DUF192 domain-containing protein from Leptospira: nanobody interface notes

The surface covered by the nanobody is a mixed one: a short helix with small and polar residues, a greasy patch of aromatic side chains beside it, and loops that add a lysine and more aromatic rings. The target is a DUF192 domain-containing protein from Leptospira, and the chain shown may be one domain of it. The binder is a single-domain antibody (VHH) that reaches this surface with all three of its variable loops, CDR1, CDR2 and CDR3. Structures and outcomes here are computed, not measured: every effect comes from a structure prediction model's view of the interface, and no experiment has confirmed any of them.

Target sequence: MKTRIGILLVLLTLSVCKQAESFPSQTNTPEVLFGSVADRVLKLEIANNPSTRATGLMYRTKLGEDEGMLFVFPRPDYLSFWMKNTLIPLSIGYFSEDMRLLESFDMKPNQTEEVYNARKPAMYALEVNQGWFAKHKIGKDAVLTLERKVSARD

Starting nanobody sequence: QVQLAETGGGLVQPGGARTLSCAASESNIVFGAMGWYRQAPGKPRELVAEILTTGKTVYGDSLKGRFTISRDNAANTVNLQMNNLAPEDTALYYCNAGARYSSKPYDYWGQGTQVTVSS

Structure prediction before any mutation:
Amino acid sequence: MKTRIGILLVLLTLSVCKQAESFPSQTNTPEVLFGSVADRVLKLEIANNPSTRATGLMYRTKLGEDEGMLFVFPRPDYLSFWMKNTLIPLSIGYFSEDMRLLESFDMKPNQTEEVYNARKPAMYALEVNQGWFAKHKIGKDAVLTLERKVSARD
Amino acid sequence: QVQLAETGGGLVQPGGARTLSCAASESNIVFGAMGWYRQAPGKPRELVAEILTTGKTVYGDSLKGRFTISRDNAANTVNLQMNNLAPEDTALYYCNAGARYSSKPYDYWGQGTQVTVSS
Repeated sequence: MKTRIGILLVLLTLSVCKQAESFPSQTNTPEVLFGSVADRVLKLEIANNPSTRATGLMYRTKLGEDEGMLFVFPRPDYLSFWMKNTLIPLSIGYFSEDMRLLESFDMKPNQTEEVYNARKPAMYALEVNQGWFAKHKIGKDAVLTLERKVSARD
Repeated sequence: QVQLAETGGGLVQPGGARTLSCAASESNIVFGAMGWYRQAPGKPRELVAEILTTGKTVYGDSLKGRFTISRDNAANTVNLQMNNLAPEDTALYYCNAGARYSSKPYDYWGQGTQVTVSS
């Protein structure tokens, strides 16, 4: 009995390791999770690598009322966003490394004339439908909470 | 500075085909969108095709079905296959590349490559 159990355990561990190594990358499937800013729940698409961050919400035609995109960076930096190829009227919120709202901007759609600069180092940027922060009376120091930890993949 | 180098322009017969190619001078910059615009004499510049890092494509309203865009993200290249060309496709074709964010937002334009469709 003990020898049969030992052989099964070795085969299972080797099989799991081989399958884990052969699993395809998840880079082609959008990562989605729930989070909140203060008490307002959002369904978030995660942009946490250079490719997904560079594209953002380009050419999207709609965004649900409590949906957004969370941009996740590898370190705090002075972020700059603009609305190239971005058809939906959006607001952006810049969040600190400690996940506190630093500031937000309403952004004009489909133009490259205005750049929306973080005035303090931010590690996260949240894009939502334009006016979302004001509608929910969400201001400086509001806490971003995620259902699980996310990190930049670069 | 990033430069966009266009190739593949020239003279073509009606019904003919051309492939335009554009390469960015630096491969370490990630462009959220790369694509092609065109401008015929006396007309405004218009979108021909654009492709995102995800592979999503957008075409100008009158061009769907005749033109196909593709990109190589690792090489920072974008190609436009143009089929069944007609005189109304005569224009200066510009490569464009840009992104949503960075320490500096990027919007780069090539010098343009001429495509001339004549009988």

Residues are numbered sequentially along each chain as shown, so nanobody positions may differ from standard antibody numbering.

In the starting model, CDR2 sits over the target's helix and the loop after it. The binder's Glu50 hydrogen-bonds to the target's Tyr59 and Asn85, Leu52 packs against Thr55, Met58 and Tyr59, and Thr53 hydrogen-bonds to Ser51 and Thr55. CDR3 covers the rest. Its Arg100 forms a salt bridge with the target's Glu127, Tyr101 lies against Arg53, Ala54, Phe73 and Phe81, and Asp107 forms a salt bridge with Lys84. In CDR1, Val30 rests on Pro50 and Ala33 on Met58. This is the first working design, and each candidate below is compared with the working design of its moment.

1. The first candidate carries the mutation Arg100Met in CDR3. Effect: predicted to be strongly unfavorable for binding, so the working design stays as it is. Arg100 makes a salt bridge with the target's Glu127 and side-chain hydrogen bonds to Thr86 and the backbone of Trp82. Met100 keeps the backbone pairing with Ala54 and Trp82 and packs on Gly56, Phe71, Phe81 and Thr86, but the polar side-chain contacts are gone. A likely reason is that uncharged methionine cannot replace the pairing with Glu127 in this loop arrangement.

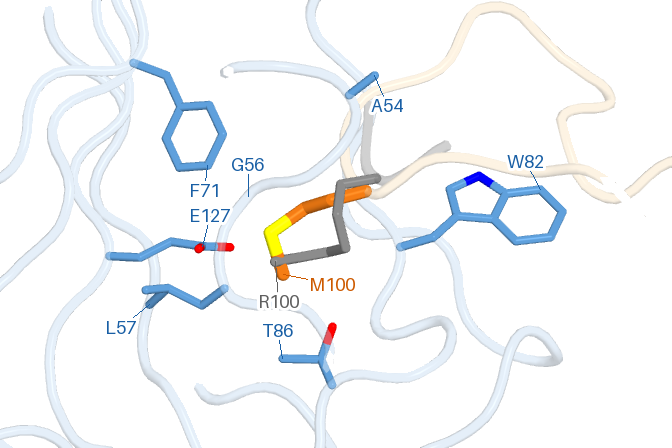
Close-up of Arg100Met, with the old side chain in gray, the new one in orange and the target's Ala54, Gly56, Leu57, Phe71, Trp82, Thr86 and Glu127 in blue. Only one of the repeated predictions is pictured each time, with dashes for its possible hydrogen bonds; the text counts only contacts that most of the models share.

2. The next candidate is Leu52Ile, in CDR2. On the model's prediction, it seems not to matter for binding, and the working design is unchanged. Leu52 packs on the target's Thr55, Met58 and Tyr59, and Ile52 packs on the same three. The two side chains are equally greasy and have the same number of atoms, differing only in where they branch, which probably explains why this pocket treats them alike.

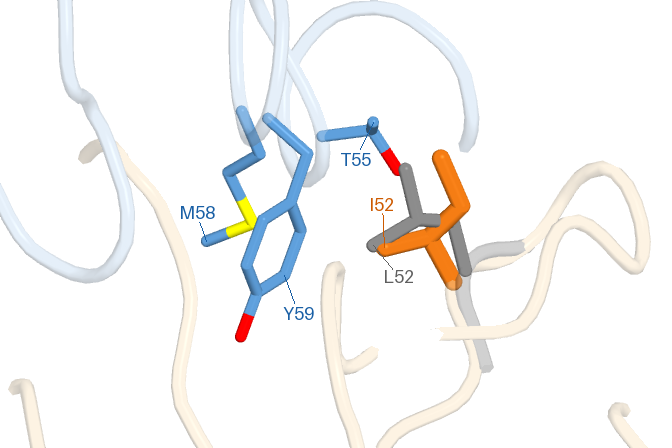
Close-up of Leu52Ile beside the target's Thr55, Met58 and Tyr59.

3. This candidate is Thr53Asn, one position further along CDR2. Summed up in a word, the prediction is: better. The mutation is carried forward, and the working design now has Asn53. Thr53 hydrogen-bonds to the target's Ser51 and Thr55. Asn53 keeps the bond to Thr55 and now bonds to the backbone of Ser51, while the binder's Val30 also comes to rest on Ser51. One contact is lost, the hydrogen bond from Gly32's backbone to Thr55. The inference is that asparagine's larger polar group suits this hydrogen-bonding end of the helix.

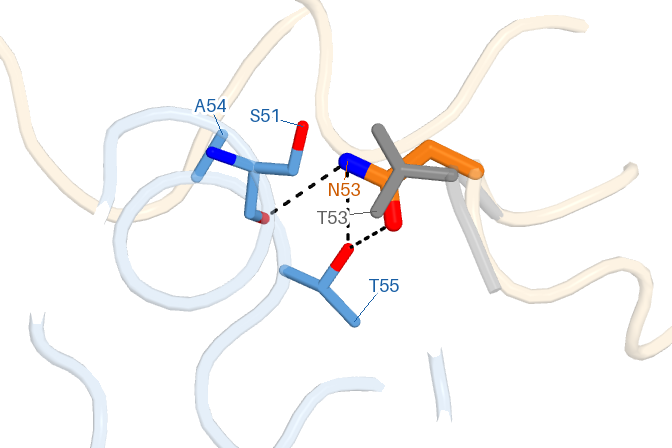
Close-up of Thr53Asn beside the target's Ser51, Ala54 and Thr55.

4. Arg100Met comes round again, this time on the working design with Asn53. Model output: strongly impaired predicted binding to the target. The working design stays. As before, Arg100 offers its salt bridge to the target's Glu127 and its side-chain hydrogen bonds to Thr86 and the Trp82 backbone. Met100 keeps the backbone pairing with Ala54 and Trp82, and packs on Gly56, Thr86 and Glu127. It now lies against Glu127 without a charge to offer it, which plausibly accounts for the loss, and Asn53 does nothing visible to soften it.

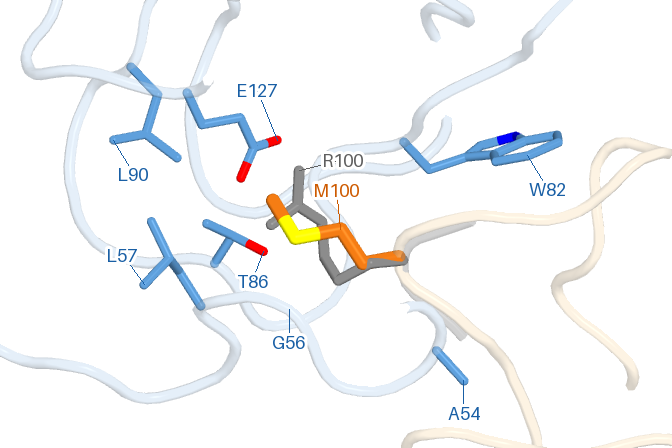
Close-up of Arg100Met on the Asn53 background, with the target's Ala54, Gly56, Leu57, Trp82, Thr86, Leu90 and Glu127.

5. Gly98Ala, near the start of CDR3, is the next candidate. Predicted affinity: parity. The working design is kept. Gly98 only grazes the target's Met58 and Lys84, whereas Ala98 packs on Lys84. Further along the loop, the binder's Tyr106 gains a hydrogen bond to Ser80 and packing on Ser80 and Trp82, while Pro105 gives up its packing on Ser80, Trp82 and Val115. The gains and losses may simply cancel.

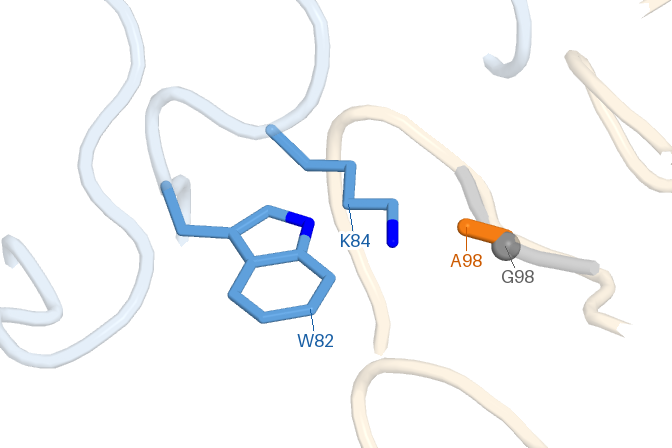
Close-up of Gly98Ala beside the target's Trp82 and Lys84.

6. This candidate joins two mutations, Gly32Ala in CDR1 + Ser102Thr in CDR3. Incorporating them is expected to reduce affinity sharply, and the working design stands. Gly32 lies lightly against the target's Ala54, Thr55 and Met58, and Ala32 presses on all three. Thr102 gains a backbone pairing with Ser80. Elsewhere, Ala33 loses Met58, Glu50 loses its packing on Tyr59, and Lys56 trades a hydrogen bond to Tyr59's backbone for packing. The added methyl group at position 32 may crowd a tight spot, but the pair cannot be separated here.

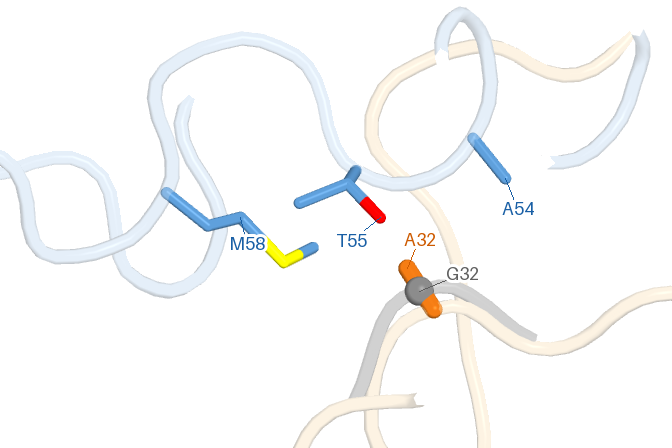
Close-up of Gly32Ala beside the target's Ala54, Thr55 and Met58.

7. Glu50Val, at the base of CDR2, follows. Effect: strongly unfavorable for binding, by prediction. The working design is unchanged. Glu50 hydrogen-bonds to the target's Tyr59 and Asn85 and packs on the Tyr59 ring. Val50 does no more than brush both residues, and the binder's Pro105 also loses its packing on Ser80 and Val115. The probable cause is simple: valine's side chain cannot hydrogen-bond, so two polar partners on the target are left unanswered.

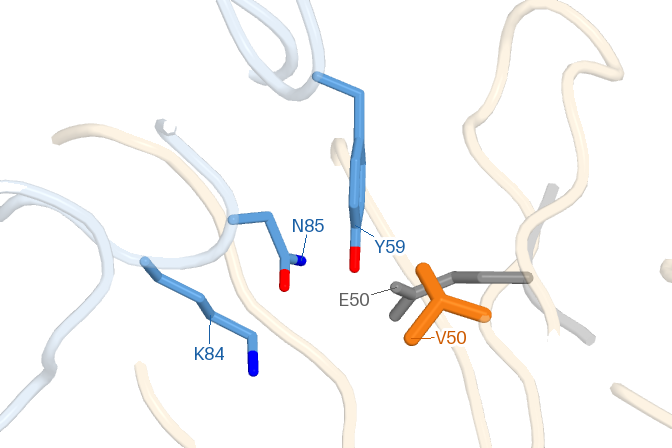
Close-up of Glu50Val beside the target's Tyr59, Lys84 and Asn85.

8. Two CDR3 mutations come together here, Arg100Ala + Tyr106Glu. They seem to hurt binding, as the model predicts it, and the working design stays. Ala100 keeps a backbone pairing with the target's Ala54 and some packing on Met58, but loses the salt bridge with Glu127 and the bonds to Trp82 and Thr86. Position 106 lies only lightly against Trp82 before and after, and Tyr101 picks up packing on Ser80. Alanine's short, uncharged side chain probably contributes to the loss, though the share due to Glu106 is unknown.

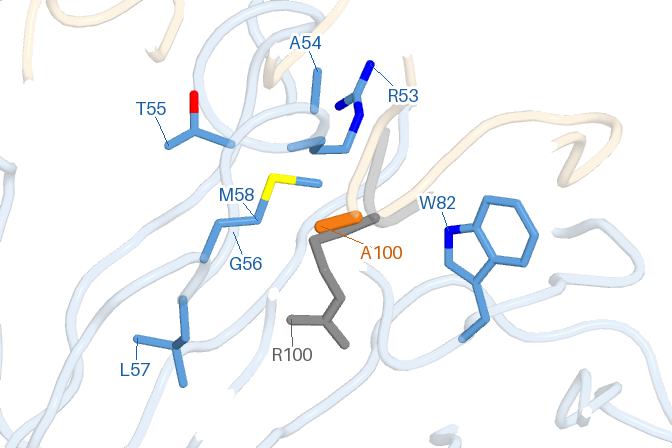
Close-up of Arg100Ala, with the target's Arg53, Ala54, Thr55, Gly56, Leu57, Met58 and Trp82.

9. Ser103Asp, in the middle of CDR3, is the next candidate. In a word, its predicted effect is neutral, and the working design is kept. Ser103 makes only slight contact with the target's Ser80, and Asp103 has no lasting contact at all. Pro105 nearby loses its packing on Ser80 and Val115. The likely reading is that this side chain contributes little in the present arrangement, so the new negative charge neither finds a partner nor gives up a valuable one.

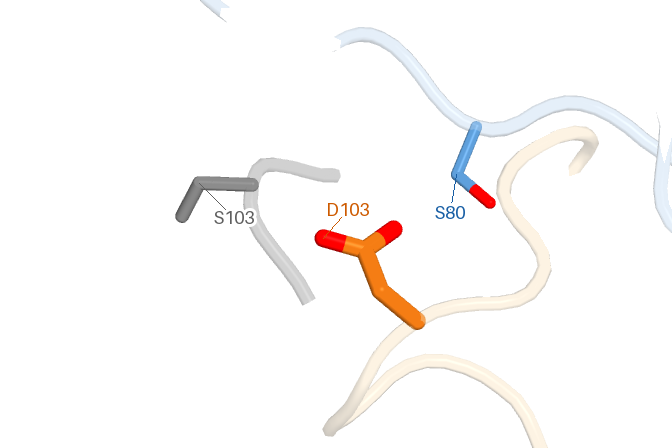
Close-up of Ser103Asp beside the target's Ser80, with the old binder laid onto the new pose.

10. This candidate pairs Ala33Leu in CDR1 + Tyr101Val in CDR3. Model output: impaired predicted binding to the target. The working design does not change. Leu33 adds packing on the target's Tyr59 and Asn85 to the existing contact with Met58. Val101 still touches Arg53, Phe73 and Phe81, and adds Phe71. Gly32's backbone bonds to Thr55, but Val30 loses Ser51 and Leu52 loses Tyr59. Valine lacks tyrosine's aromatic ring, which may matter beside two phenylalanines, but Leu33 could equally be to blame.

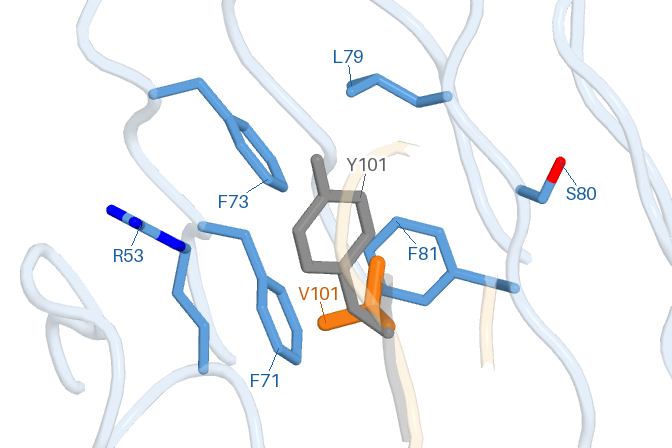
Close-up of Tyr101Val beside the target's Arg53, Phe71, Phe73, Leu79, Ser80 and Phe81.

11. Gly32Thr, in CDR1, is tried alone. Predicted affinity: a large loss. The working design stays. Gly32 lies lightly against the target's Ala54, Thr55 and Met58. For Thr32 the model cannot settle on a reliable placement, so its contacts are not worth describing. A reasonable inference is that a branched side chain is too big for a place that glycine fills with almost nothing.

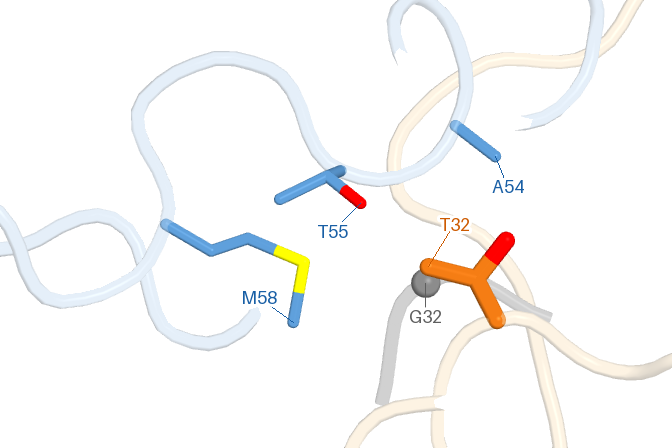
Close-up of Gly32Thr beside the target's Ala54, Thr55 and Met58.

12. Two CDR3 mutations are combined, Ala99Val + Asp107Asn. Incorporating them is predicted to reduce affinity by a large margin, and the working design is retained. Val99 repeats what Ala99 does, packing on the target's Ala54 and bonding through its backbone to Trp82. Asn107 keeps a hydrogen bond to Lys84 and packing on Trp82, but the salt bridge and the packing on Lys84 disappear. Pro105 also loses Ser80. Replacing a negative charge opposite a lysine with a neutral amide is the more visible change, though neither mutation is isolated.

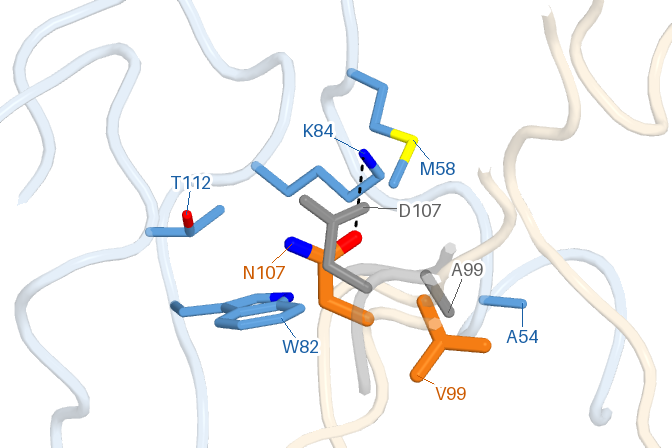
Close-up of Ala99Val + Asp107Asn, with the target's Ala54, Met58, Trp82, Lys84 and Thr112.

13. This candidate puts threonine back in CDR2 and changes CDR3 as well: Asn53Thr + Tyr101Leu. Effect: predicted to be strongly unfavorable for binding. The working design keeps Asn53 and Tyr101. Thr53 bonds to the target's Ser51 and Thr55 but no longer to Ser51's backbone. Leu101 packs on the same Arg53, Phe73 and Phe81 as the tyrosine. Backbone bonds appear from Gly32 to Thr55 and from Ser103 to Ser80, while Lys56 loses its bond to Tyr59's backbone. The contact changes are mixed and do not account for so large a drop.

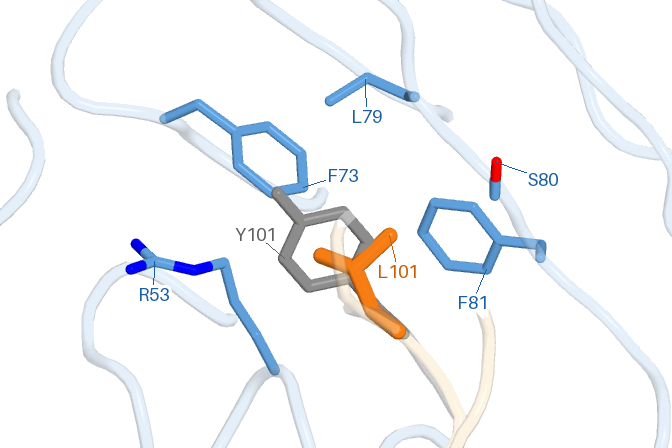
Close-up of Tyr101Leu, from the candidate with Asn53Thr, beside the target's Arg53, Phe73, Leu79, Ser80 and Phe81.

14. Tyr101Leu now stands alone, with Asn53 in place. It seems to hurt binding, according to the prediction, and the working design is kept. Tyr101 packs on the target's Arg53, Phe73 and Phe81, and Leu101 packs on all of these and Phe71 too. Contact is therefore not what is missing. What leucine lacks is the aromatic ring and its polar hydroxyl, and that is the likeliest reason for the loss.

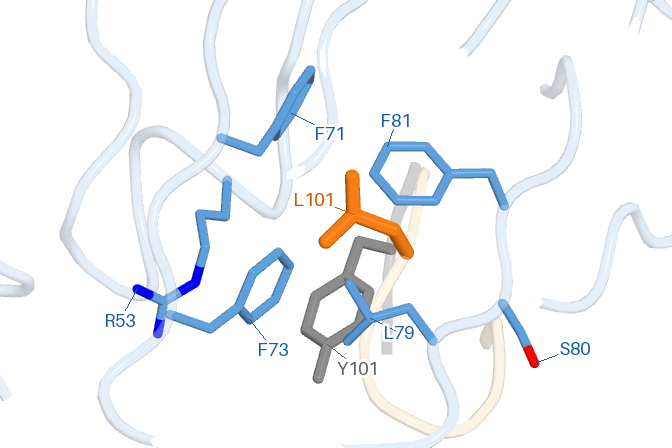
Close-up of Tyr101Leu on its own, beside the target's Arg53, Phe71, Phe73, Leu79, Ser80 and Phe81.

15. Val58Thr in CDR2 + Tyr101Trp in CDR3 make up this candidate. In a word, it is predicted to be worse, and by a wide margin, so the working design stays. Thr58 still packs on the target's Tyr59, and Trp101 still packs on Arg53, Phe73 and Phe81. The visible damage is next door, where Pro105 loses Ser80 and Trp82. Tryptophan is aromatic but bulkier than tyrosine and may push the loop aside, yet the more polar Thr58 could share the cost.

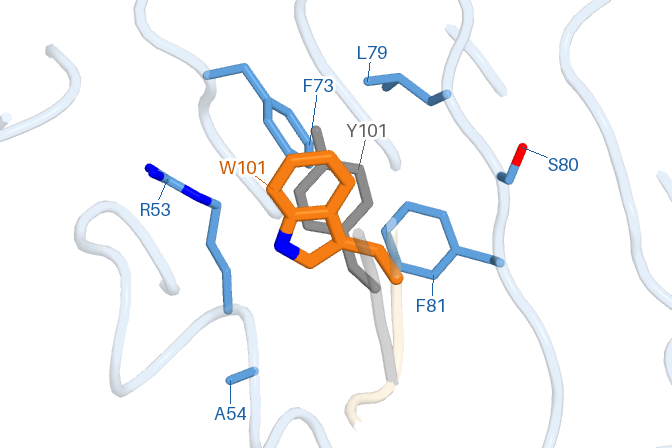
Close-up of Tyr101Trp beside the target's Arg53, Ala54, Phe73, Leu79, Ser80 and Phe81.

16. Arg100Met returns with a partner, as Arg100Met + Ser103Gly. Model output: improved predicted binding to the target. Both mutations are carried forward, so the working design now has Asn53, Met100 and Gly103. Arg100's salt bridge and hydrogen bonds are gone, and Met100 packs instead on the target's Arg53, Ala54 and Phe81. Gly103 pairs backbone to backbone with Ser80, and Lys104 bonds to the backbone of Tyr78. Ala33 loses Met58, and Ala99 loses its contacts with Ala54 and Trp82. Arg100Met alone was predicted to be far worse, so methionine does not earn this by itself. Perhaps glycine's flexibility lets the loop settle differently, but Ser103Gly has not been tested alone.

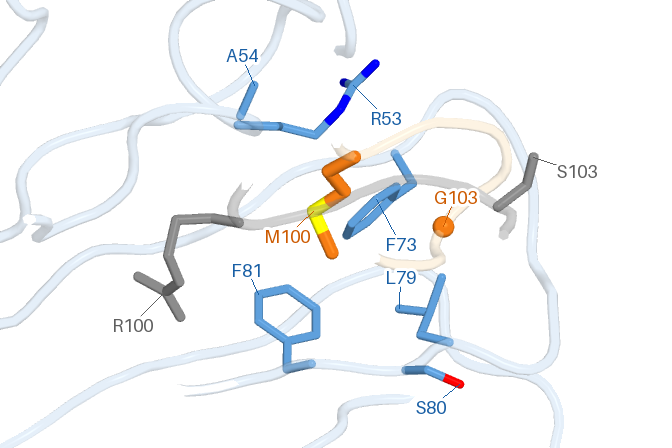
Close-up of Arg100Met + Ser103Gly beside the target's Arg53, Ala54, Phe73, Leu79, Ser80 and Phe81, with the old binder laid onto the new pose.

17. On this new background comes Leu52Val in CDR2 + Tyr106Trp in CDR3. Predicted affinity: a loss. The working design is unchanged. Leu52 packs on the target's Thr55, Met58 and Tyr59, while Val52 no longer reaches Met58. Trp106, like Tyr106, only skims Trp82, and Met100 loses Arg53. Valine is one carbon shorter than leucine or isoleucine, which fits the lost contact, although Trp106 may also play a part.

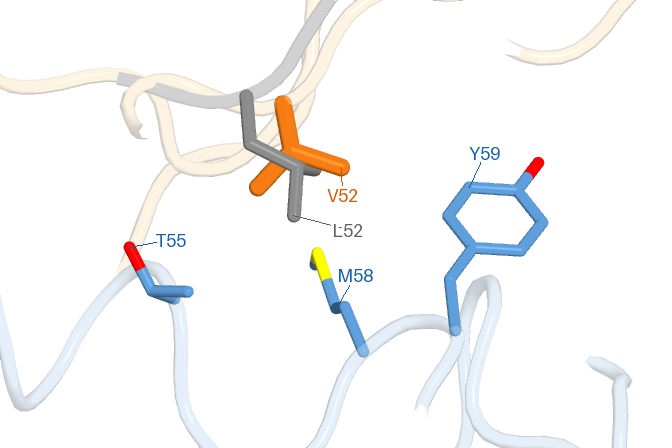
Close-up of Leu52Val beside the target's Thr55, Met58 and Tyr59.

18. The last candidate is Gly32Arg in CDR1 + Asp107Asn in CDR3. Incorporating the pair is expected to lower affinity greatly, and the working design stands. Gly32 lies lightly on the target's Ala54 and Thr55, and Asp107 packs on Trp82 and forms a salt bridge with Lys84. Neither replacement is placed with any confidence by the model. A long charged side chain in glycine's narrow place and a missing negative charge opposite Lys84 are both plausible causes, and this candidate cannot tell them apart.

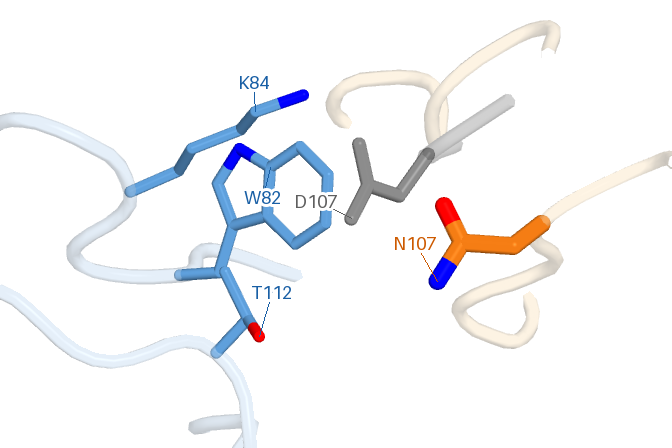
Close-up of Asp107Asn beside the target's Trp82, Lys84 and Thr112.

The overall best is therefore the candidate from the sixteenth trial, which differs from the start by Thr53Asn + Arg100Met + Ser103Gly and is predicted to bind far better than the starting design.

Final nanobody sequence: QVQLAETGGGLVQPGGARTLSCAASESNIVFGAMGWYRQAPGKPRELVAEILNTGKTVYGDSLKGRFTISRDNAANTVNLQMNNLAPEDTALYYCNAGAMYSGKPYDYWGQGTQVTVSS

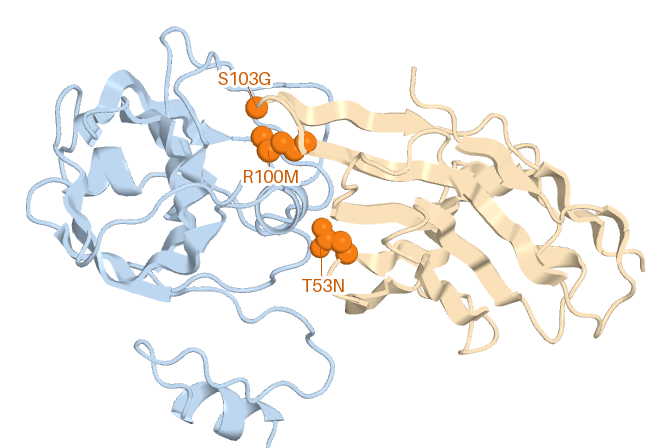
The whole final complex, with the target in pale blue, the binder in pale orange and the side chains that differ from the start as orange spheres.

What this target wants from a binder

The predictions favor a CDR2 that combines polar and greasy contacts. Position 50 wants an acid that can hydrogen-bond to the target's Tyr59 and Asn85; valine there is costly. Position 52 wants a greasy side chain long enough for Met58: leucine and isoleucine do equally well, while valine looks weaker, though it was tried only alongside another mutation. Position 53 favors asparagine over threonine, facing Ser51 and Thr55.

In CDR1, position 32 is best left as glycine beside the helix. Threonine alone is predicted to be very damaging, and alanine and arginine fare badly too, each in company with a second mutation.

In CDR3, an acid at position 107 suits the target's Lys84. Asparagine appears only in losing pairs, so the case for aspartate is sensible but not isolated. Positions 100 and 103 should be considered together: methionine at 100 is predicted to fail beside Ser103 and to succeed beside Gly103, where it meets Arg53, Ala54 and Phe81. Tyrosine at 101 is favored over leucine, and valine and tryptophan also lose in combinations. All of those tests predate the Met100 and Gly103 loop, however, and Tyr101 is not among the final model's confident contacts, so its role there is open.

The general caution is to avoid bulk at glycine 32, avoid removing charge or hydrogen-bonding groups that face a polar partner, and avoid judging a CDR3 mutation by contact alone, since several losing candidates keep nearly all of theirs.